Minibinder design against riboflavin kinase

The target is riboflavin kinase from a Clostridiales bacterium.

Target sequence: MEVHRRNEAFVPLPFTVAGTVIRGKQLGSRLGFPTANIRYDMQRGSWPKDGVYAGLACLGEQLYLCVLNQGKHPTSPEGQPTVEAHLLDYAGGELYGRQITLEYLHYLRPETAFASLDELKNQLAQDLQNARRWAQHSGIAPGKA

Starting minibinder: MSKEARALELLEGPFTEEEVEEVSRLNELRARHRSEAEYIAELRRLGYEVEGVFPRPFYALYWVRRDGRERLVFAFK

Predicted structure:
């Protein structure tokens, strides 16, 4: 069955994606959430299941907590898989073109359809707060090394 | 399921106040030791068994146990 073949190809956590930040729809950034979009450069079926995750981002020598959104929201006509990473407490410059490494560490929820931008903004804020809570309880202290 | 994936299940709550405080102490201890070997030695002196150390691209995960309780500690490089 075609549906089961996709599920059998999902990879467990922890999961690493590394690449160059590409220009996405920038909706999260315009709502005040610094966002990195990464096209996964690989064969299909090497991703974790679609959903929203808490994790870590490494930019050069700097570490950030992040919320990772993986789903079918392609940045190209071919519909290639992408990841949106919303970085907590990022106060640097533009992320586009930067080399970044992402770690998926904790599943938060499935993807949700939103009726409004206000609902999307509220959910992203809640996801970031939940990621921060998870990090505190897990002993994660981003920005230390 | 890999041992590493099973260890990540330790991050699912809910957590008691005592568990949060223990994790905070282990994190403070990690910050004071630059060497992984020094950190492991100190954990063992405090009565922790080190069940596994899992290298990751920019950190390592330490699976530790004491008094029947397990914790996952993040050690950043």
């Amino acid at each position: 069955m075609e549906v089961h073949r996709r599920n059998e190809a999902f990879v467990p956590l922890p999961f690493t994606v590394a690449g160059t930040v590409i220009r996405g729809k920038q909706l999260g950034s315009r709502l005040g959430f610094p966002t990195a979009n990464i096209r996964y450069d690989m064969q299909r079926g090497s991703w974790p299941k679609d959903g929203v995750y808490a994790g870590l981002a490494c930019l050069g020598e700097q570490l950030y907590l992040c919320v990772l959104n993986q789903g079918k929201h392609p940045t190209s006509p071919e519909g290639q898989p992408t990841v949106e990473a919303h970085l907590l407490d990022y106060a640097g410059g533009e992320l586009y073109g930067r080399q970044i490494t992402l770690e998926y560490l904790h599943y938060l929820r499935p993807e949700t359809a939103f009726a409004s931008l206000d609902e999307l903004k509220n959910q992203l804020a809640q996801d970031l707060q939940n990621a921060r809570r998870w990090a505190q309880h897990s002993g994660i202290a981003p920005g230390k090394a | 399921m890999s041992k590493e994936a099973r260890a990540l299940e330790l991050l699912e709550g809910p957590f008691t106040e005592e568990e949060v405080e223990e994790v905070s102490r282990l994190n403070e201890l990690r910050a004071r030791h630059r060497s992984e070997a020094e950190y492991i030695a100190e954990l063992r002196r405090l009565g922790y068994e080190v069940e596994g150390v899992f290298p990751r691209p920019f950190y390592a995960l330490y699976w530790v146990r004491r008094d029947g309780r397990e914790r996952l500690v993040f050690a950043f490089k």

Every structure and every effect on binding described here is computed rather than measured.

Once F58N is introduced, the predicted interaction between the starting binder and the target weakens sharply. Binder F58 sits in a loop and packs against target L56, C58, L63, T101 and E103, a partly hydrophobic patch of strand residues. With asparagine there, the binder cannot be placed reliably. A small polar amide is probably a poor substitute for a ring that covers so much surface.

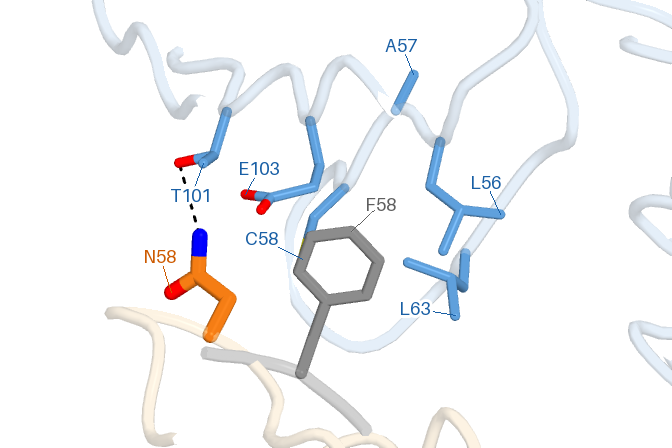
F58N near target L56, C58, L63, T101 and E103, with the old side chain in gray, the new one in orange and target residues in blue. Only one of the repeated predictions is pictured each time, with dashes for its possible hydrogen bonds; only those that persist from model to model count as bonds in the text.

In the F58Y variant, predicted recognition of the target is much poorer, again with no dependable docked position. Tyrosine keeps the ring and adds only a hydroxyl, so aromatic character alone is not enough. The patch may lack room for that group or a hydrogen-bond partner to offset burying it. The starting design remains the running best.

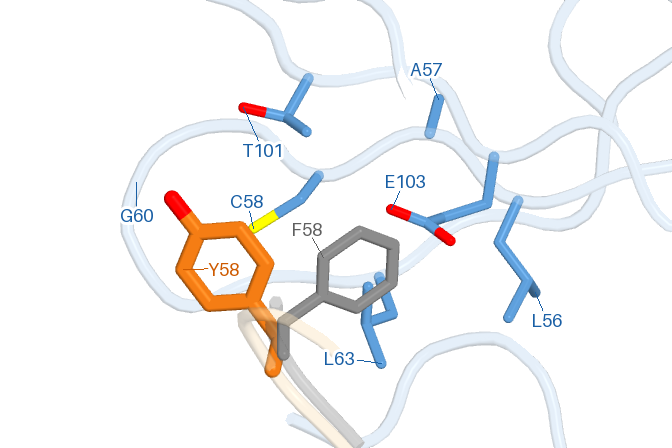
F58Y beside target L56, C58, G60, L63, T101 and E103.

The modelled effect of R56V on binding is strongly negative. From the binder's first strand, R56 packs against target P14, hydrogen-bonds to T16 and forms a salt bridge with E103. Valine is short and uncharged and can make neither polar interaction, which plausibly explains why this mutant has no well-defined binding mode. R56 stays.

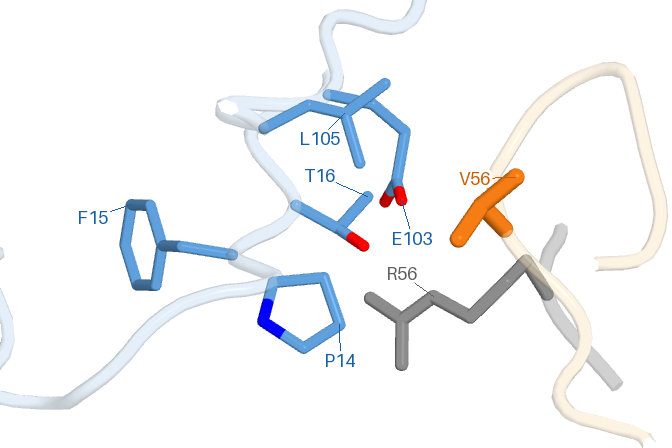
R56V overlaid on the earlier design's pose, with target P14, T16, E103 and L105.

With H33F introduced, the predicted affinity of the binder for the target rises greatly. Position 33 lies in a binder loop, and neither histidine nor phenylalanine makes a lasting contact with the target, so the contacts do not explain the gain. A more hydrophobic ring might steady the binder's own fold, but that is conjecture. This mutant becomes the running best.

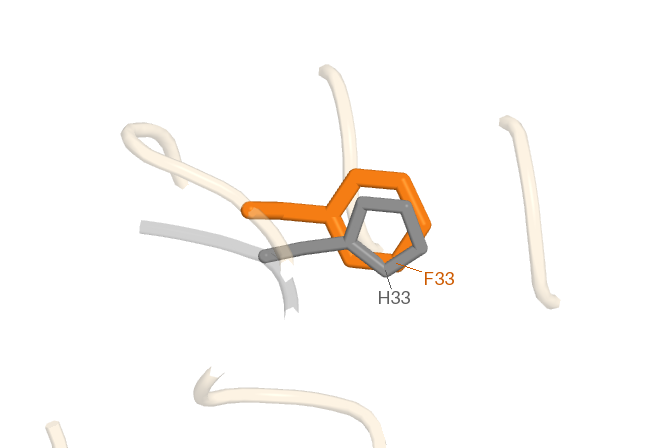
H33F, with the old binder overlaid on the new pose and no target residue near enough to draw.

Once V20N, S24N and F58L are introduced, the computed interaction weakens greatly. In the binder's second helix, V20 packs against target H137 and S24 just grazes G139. The mutant puts amides at both sites, trades the ring at 58 for a smaller branched side chain, and cannot be docked with confidence. F58L is a suspect, given the earlier results at that position, but the edits cannot be separated and all are dropped.

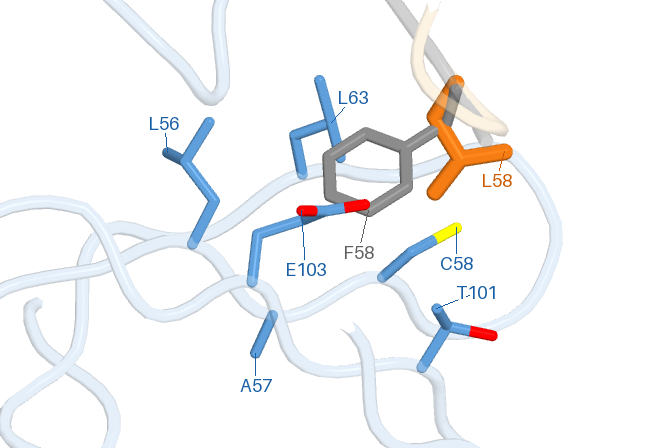
F58L next to target L56, C58, L63, T101 and E103.

In the variant with R56K and F58M, modelled recognition of the target is far poorer, and its placement is uncertain. Both edits are conservative. Lysine keeps the positive charge but lacks the broad guanidinium group that may let binder R56 engage target T16 and E103 together. Methionine is hydrophobic, but flexible where phenylalanine is flat and rigid. Either could be responsible, and neither is kept.

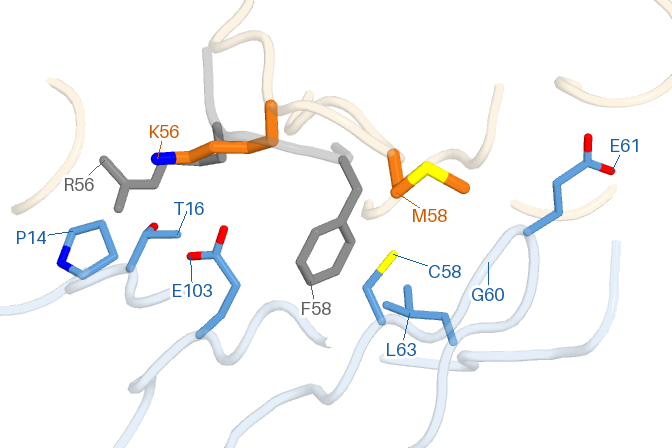
F58M and R56K among target P14, T16, C58, G60, E61, L63 and E103.

The predicted effect of E4L, V20I and E51V on binding is positive. In the binder's first helix, L4 packs against target P14 as the glutamate did, offering a nonpolar partner to the proline ring. Binder I20 keeps the contact with target H137 using a slightly larger side chain, while position 51, in the first strand, has no regular target contact before or after. Elsewhere, binder F74 gains target L56, and binder P57 loses target T101 and E103. Better hydrophobic packing is a reasonable inference, though no single edit can be credited. All three join H33F in the running best.

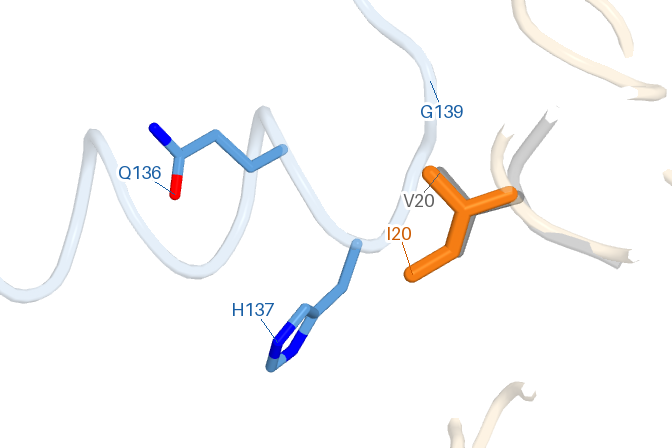
V20I beside target Q136, H137 and G139.

With R71W introduced, predicted affinity falls steeply. R71, in the binder's third strand, only brushes target H137, and tryptophan makes no consistent contact at all. Binder F74 also loses its packing against target L56. The bulky ring may disturb the strand that carries F74, although these small contact changes hardly account for so large a drop. R71 is retained.

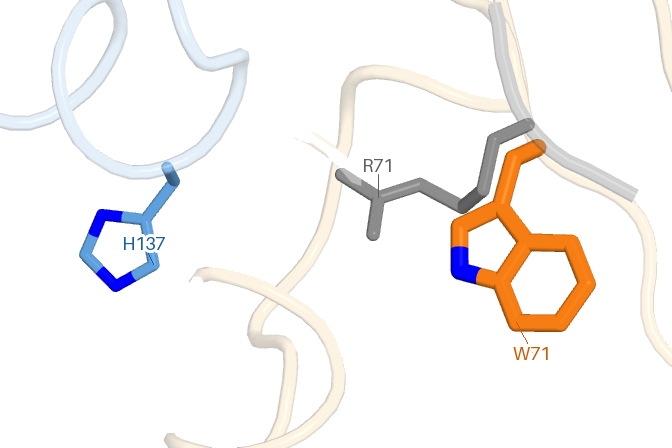
R71W near target H137.

Once E36R is introduced, the modelled interaction weakens greatly. Position 36 is in the binder's third helix and has no stable target contact with either charge. At the interface, binder F76 loses its packing against target L56. Any effect of the charge reversal is presumably indirect, and the contacts say little about its cause. The running best is unchanged.

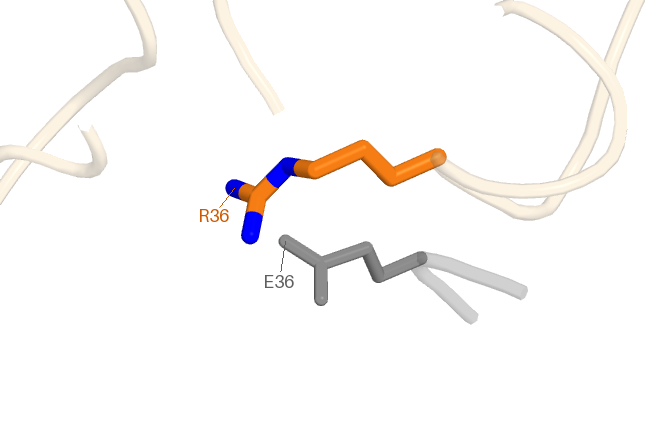
E36R, with no target residue close enough to show.

In the variant with A5N, F15Y and F76K, predicted recognition is much poorer. Binder A5, in the first helix, barely reaches target L13, whereas asparagine hydrogen-bonds to its backbone. Tyrosine at binder loop position 15 keeps target H137 and adds S138, and binder E12 gains a hydrogen bond to target H106. In the third strand, however, F76 packed against target L56, L63 and I140, and lysine keeps only L63. Binder L8 also loses target L13, binder F74 loses target L105, and binder N27 loses its hydrogen bond to the target G139 backbone. The new polar contacts apparently do not repay these losses. F76K is a plausible cause but is not isolated, and all three edits are discarded.

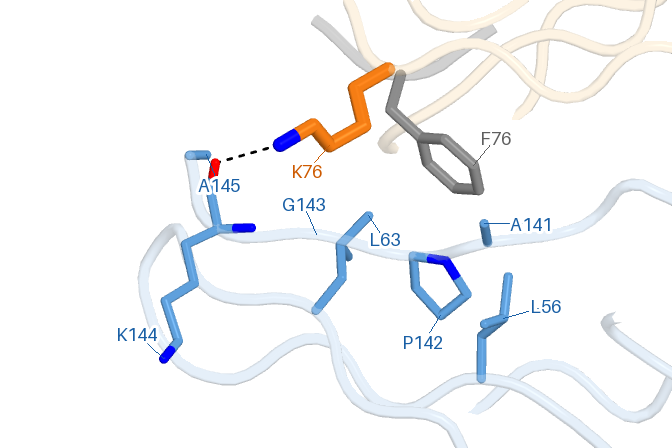
F76K with target L56, L63 and the stretch from A141 to A145.

The computed effect of N27R and L61F on binding is positive. In the binder's second helix, R27 preserves the asparagine's hydrogen bond to the target G139 backbone, and its longer side chain also packs against A141. In the second strand, binder L61 had no persistent target contact, but phenylalanine reaches target L105 and I140, both natural partners for a nonpolar ring. The backbone of binder L11 gains a hydrogen bond to target S138, and binder E12 gains one to H106. Binder F58 picks up target A145 while losing L56 and E103, and binder P57 loses target T16. Both edits add packing, so either or both may contribute. The pair is carried into the running best.

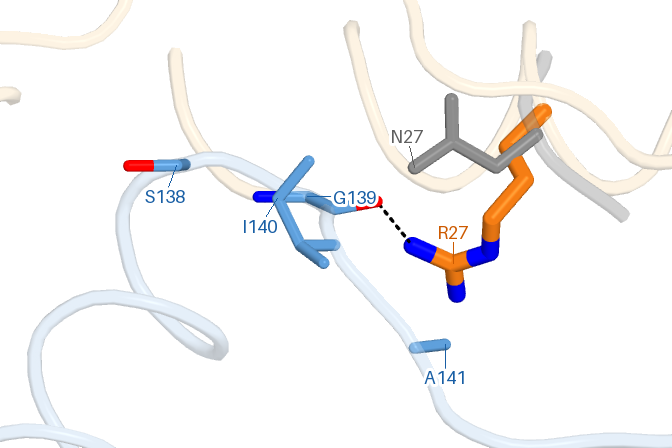
N27R alongside target S138, G139, I140 and A141.

With E9A and E28R introduced, predicted affinity falls sharply and the binder has no reliable position on the target. Neither E9, in the binder's first helix, nor E28, in its second, is in steady contact with the target beforehand. The pair makes the binder more positive and might disrupt interactions within it, but the contacts offer no explanation. Both glutamates stay.

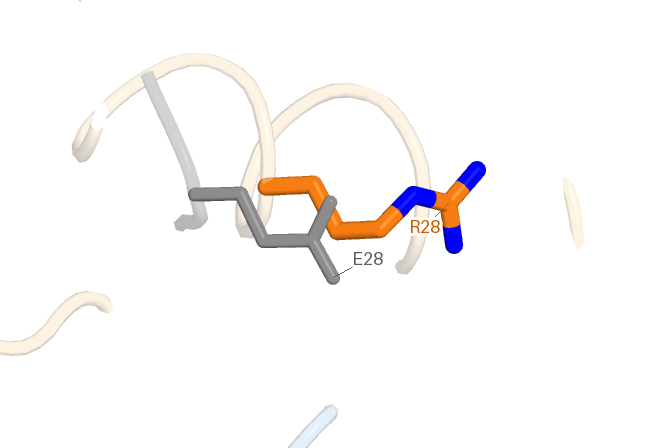
E28R, with no target residue within drawing range.

Once E28R and E36R are introduced together, the predicted interaction persists about unaltered. Neither helical position holds a target contact before or after, though binder F74 loses target A141 and binder F76 loses target K144. This casts suspicion on E9A, or its pairing with E28R, in the previous mutant. It also shows that the cost of E36R, large on an earlier design, depends on context. With no gain, the running best stands.

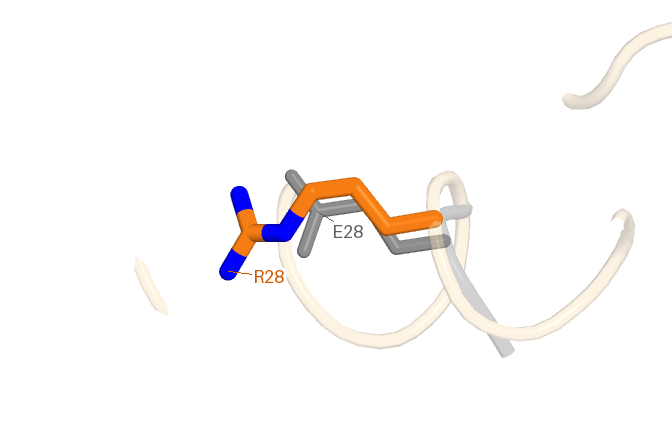
E28R in the mutant that also carries E36R, with no target residue near enough to draw.

In the variant with S24E, L46R and F76R, modelled recognition is far poorer. Binder positions 24 and 46, in the second and third helices, make no sustained target contact in either form. Binder F76 by now packs against target L63, P142, G143 and K144. Arginine keeps L63 and hydrogen-bonds to the backbone of target E61, but gives up the rest. Binder F58 also loses target A145, and binder F61 loses target I140. As with lysine, a charged side chain at 76 seems a poor replacement for the ring, though accompanying edits again prevent a firm assignment. None is kept.

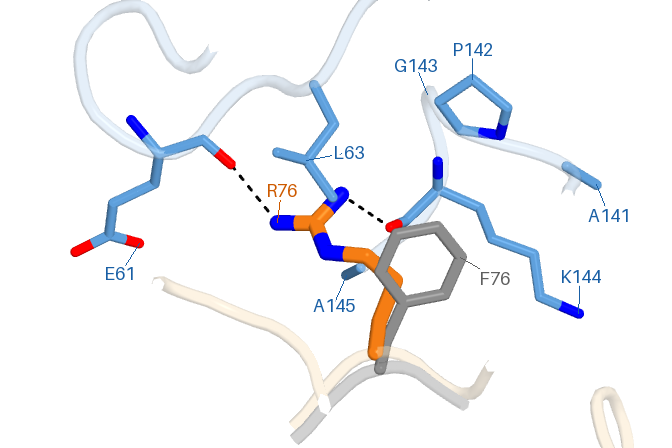
F76R with target E61, L63 and A141 through A145.

The predicted effect of E36R and Y48F on binding is strongly negative. Y48F removes a hydroxyl from a binder loop, and neither edited position has a steady target contact before or after. Even so, binder F58 loses target A145 and binder F61 loses target I140, which suggests an indirect shift at the interface. Given the mixed results for E36R, the loss cannot be assigned to either edit, and both are dropped.

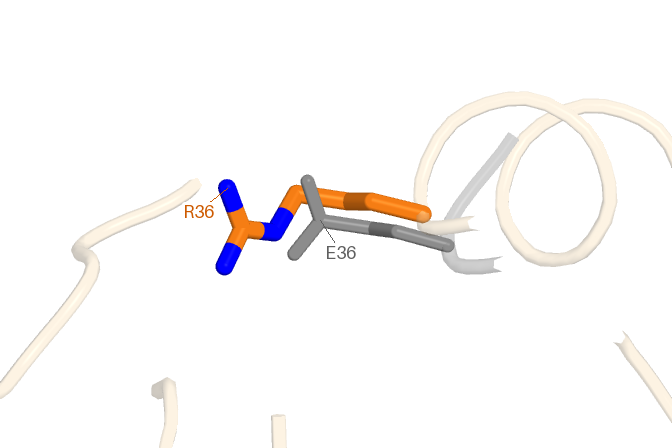
E36R in the mutant that also carries Y48F, with no target residue close enough to show.

With L4I, L8I and L72S introduced, computed affinity falls greatly, and no trustworthy complex emerges. In the binder's first helix, L4 packs against target P14, and L8 against target L13, P14 and L105. Binder L72, in the third strand, only grazes target S138. Isoleucine branches closer to the backbone and may fit this surface or the helix less well, while serine could remove packing within the binder. These possibilities cannot be told apart, and all three leucines remain.

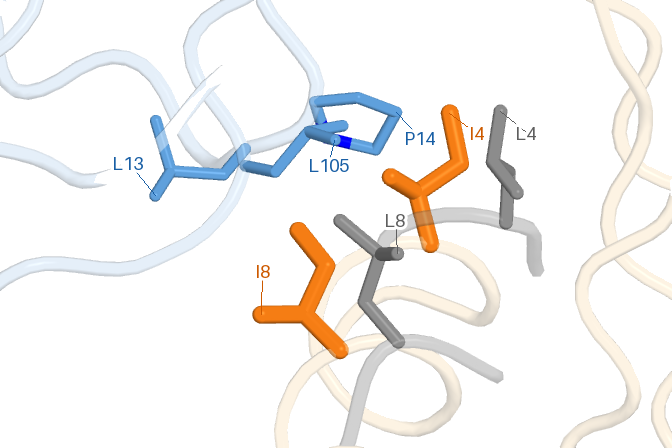
L8I and L4I beside target L13, P14 and L105.

Once F74Y is introduced, the predicted interaction weakens sharply, leaving the binder's placement uncertain. From the binder's third strand, F74 packs against target L56, I140 and A141, all nonpolar. An added hydroxyl would probably be crowded or left without a partner there, echoing the result of F58Y. F74 stays.

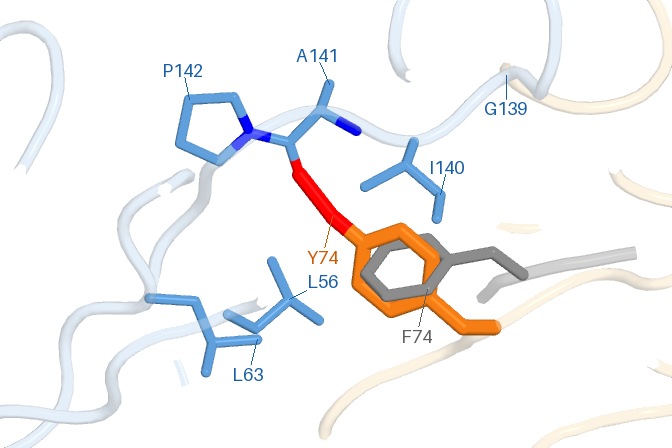
F74Y among target L56, L63, G139, I140, A141 and P142.

In the variant with E17L and L46R, predicted recognition of the target is essentially intact. These positions, in the binder's second and third helices, make no lasting target contact before or after. Since L46R is tolerated here, it is a less likely cause of the earlier loss with S24E and F76R. The mutant brings no clear gain and is not adopted.

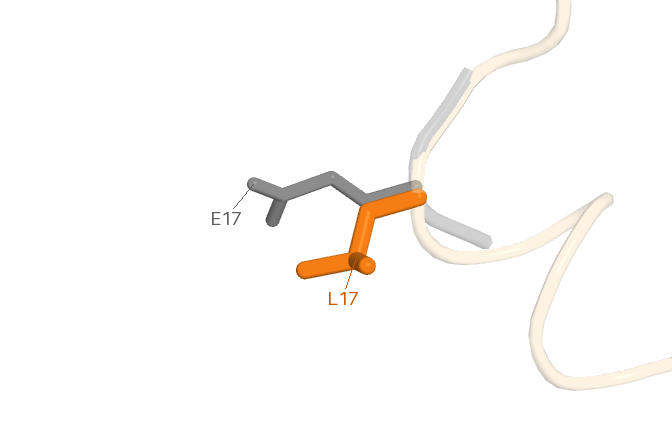
E17L, with no target residue near enough to draw.

The best design overall carries E4L, V20I, N27R, H33F, E51V and L61F. It is predicted to bind far better than the starting design, and its interface is modelled with confidence.

Final minibinder: MSKLARALELLEGPFTEEEIEEVSRLRELRARFRSEAEYIAELRRLGYEVVGVFPRPFYAFYWVRRDGRERLVFAFK

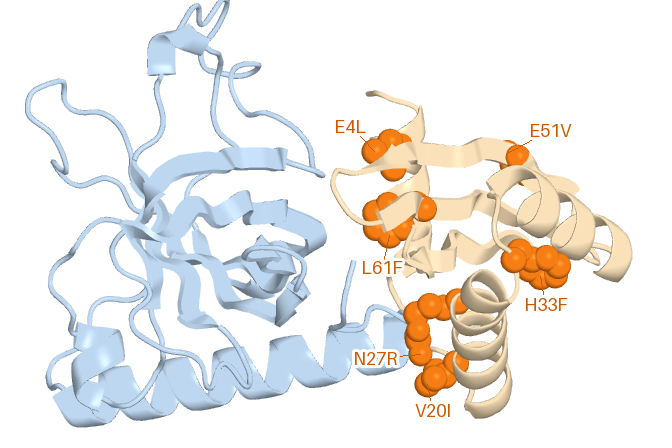
The whole final complex, with the target in pale blue, the binder in pale orange and side chains that differ from the start as orange spheres.

The predictions favor a binder that covers the target's hydrophobic strand residues and the loop from I140 to A145 with phenylalanines. Binder F58 meets target C58 and A145, F61 meets L105 and I140, F74 meets L56, I140 and A141, and F76 meets L63 and P142 through K144. They also favor arginine at binder position 56, which pairs with target E103 and hydrogen-bonds to T16, while binder Y59 packs against target L56 and adds a hydrogen bond to E103. The evidence is firmest at binder positions 56, 58 and 74, where edits are tested alone.

Around these, the favored design has leucines at binder positions 4 and 8 against target P14, and F15 and I20 against target H137. Binder L11, E12 and R27 supply hydrogen bonds to target S138, H106 and the G139 backbone, respectively. Phenylalanine is also favored at binder position 33, for reasons the contacts do not reveal.

The predictions argue against tyrosine at binder positions 58 and 74, asparagine at 58, valine at 56, tryptophan at 71 and, less certainly, a positive charge at 76. They do not favor trading hydrophobic packing for extra hydrogen bonds, and they show that positions away from the target cannot be assumed free to change.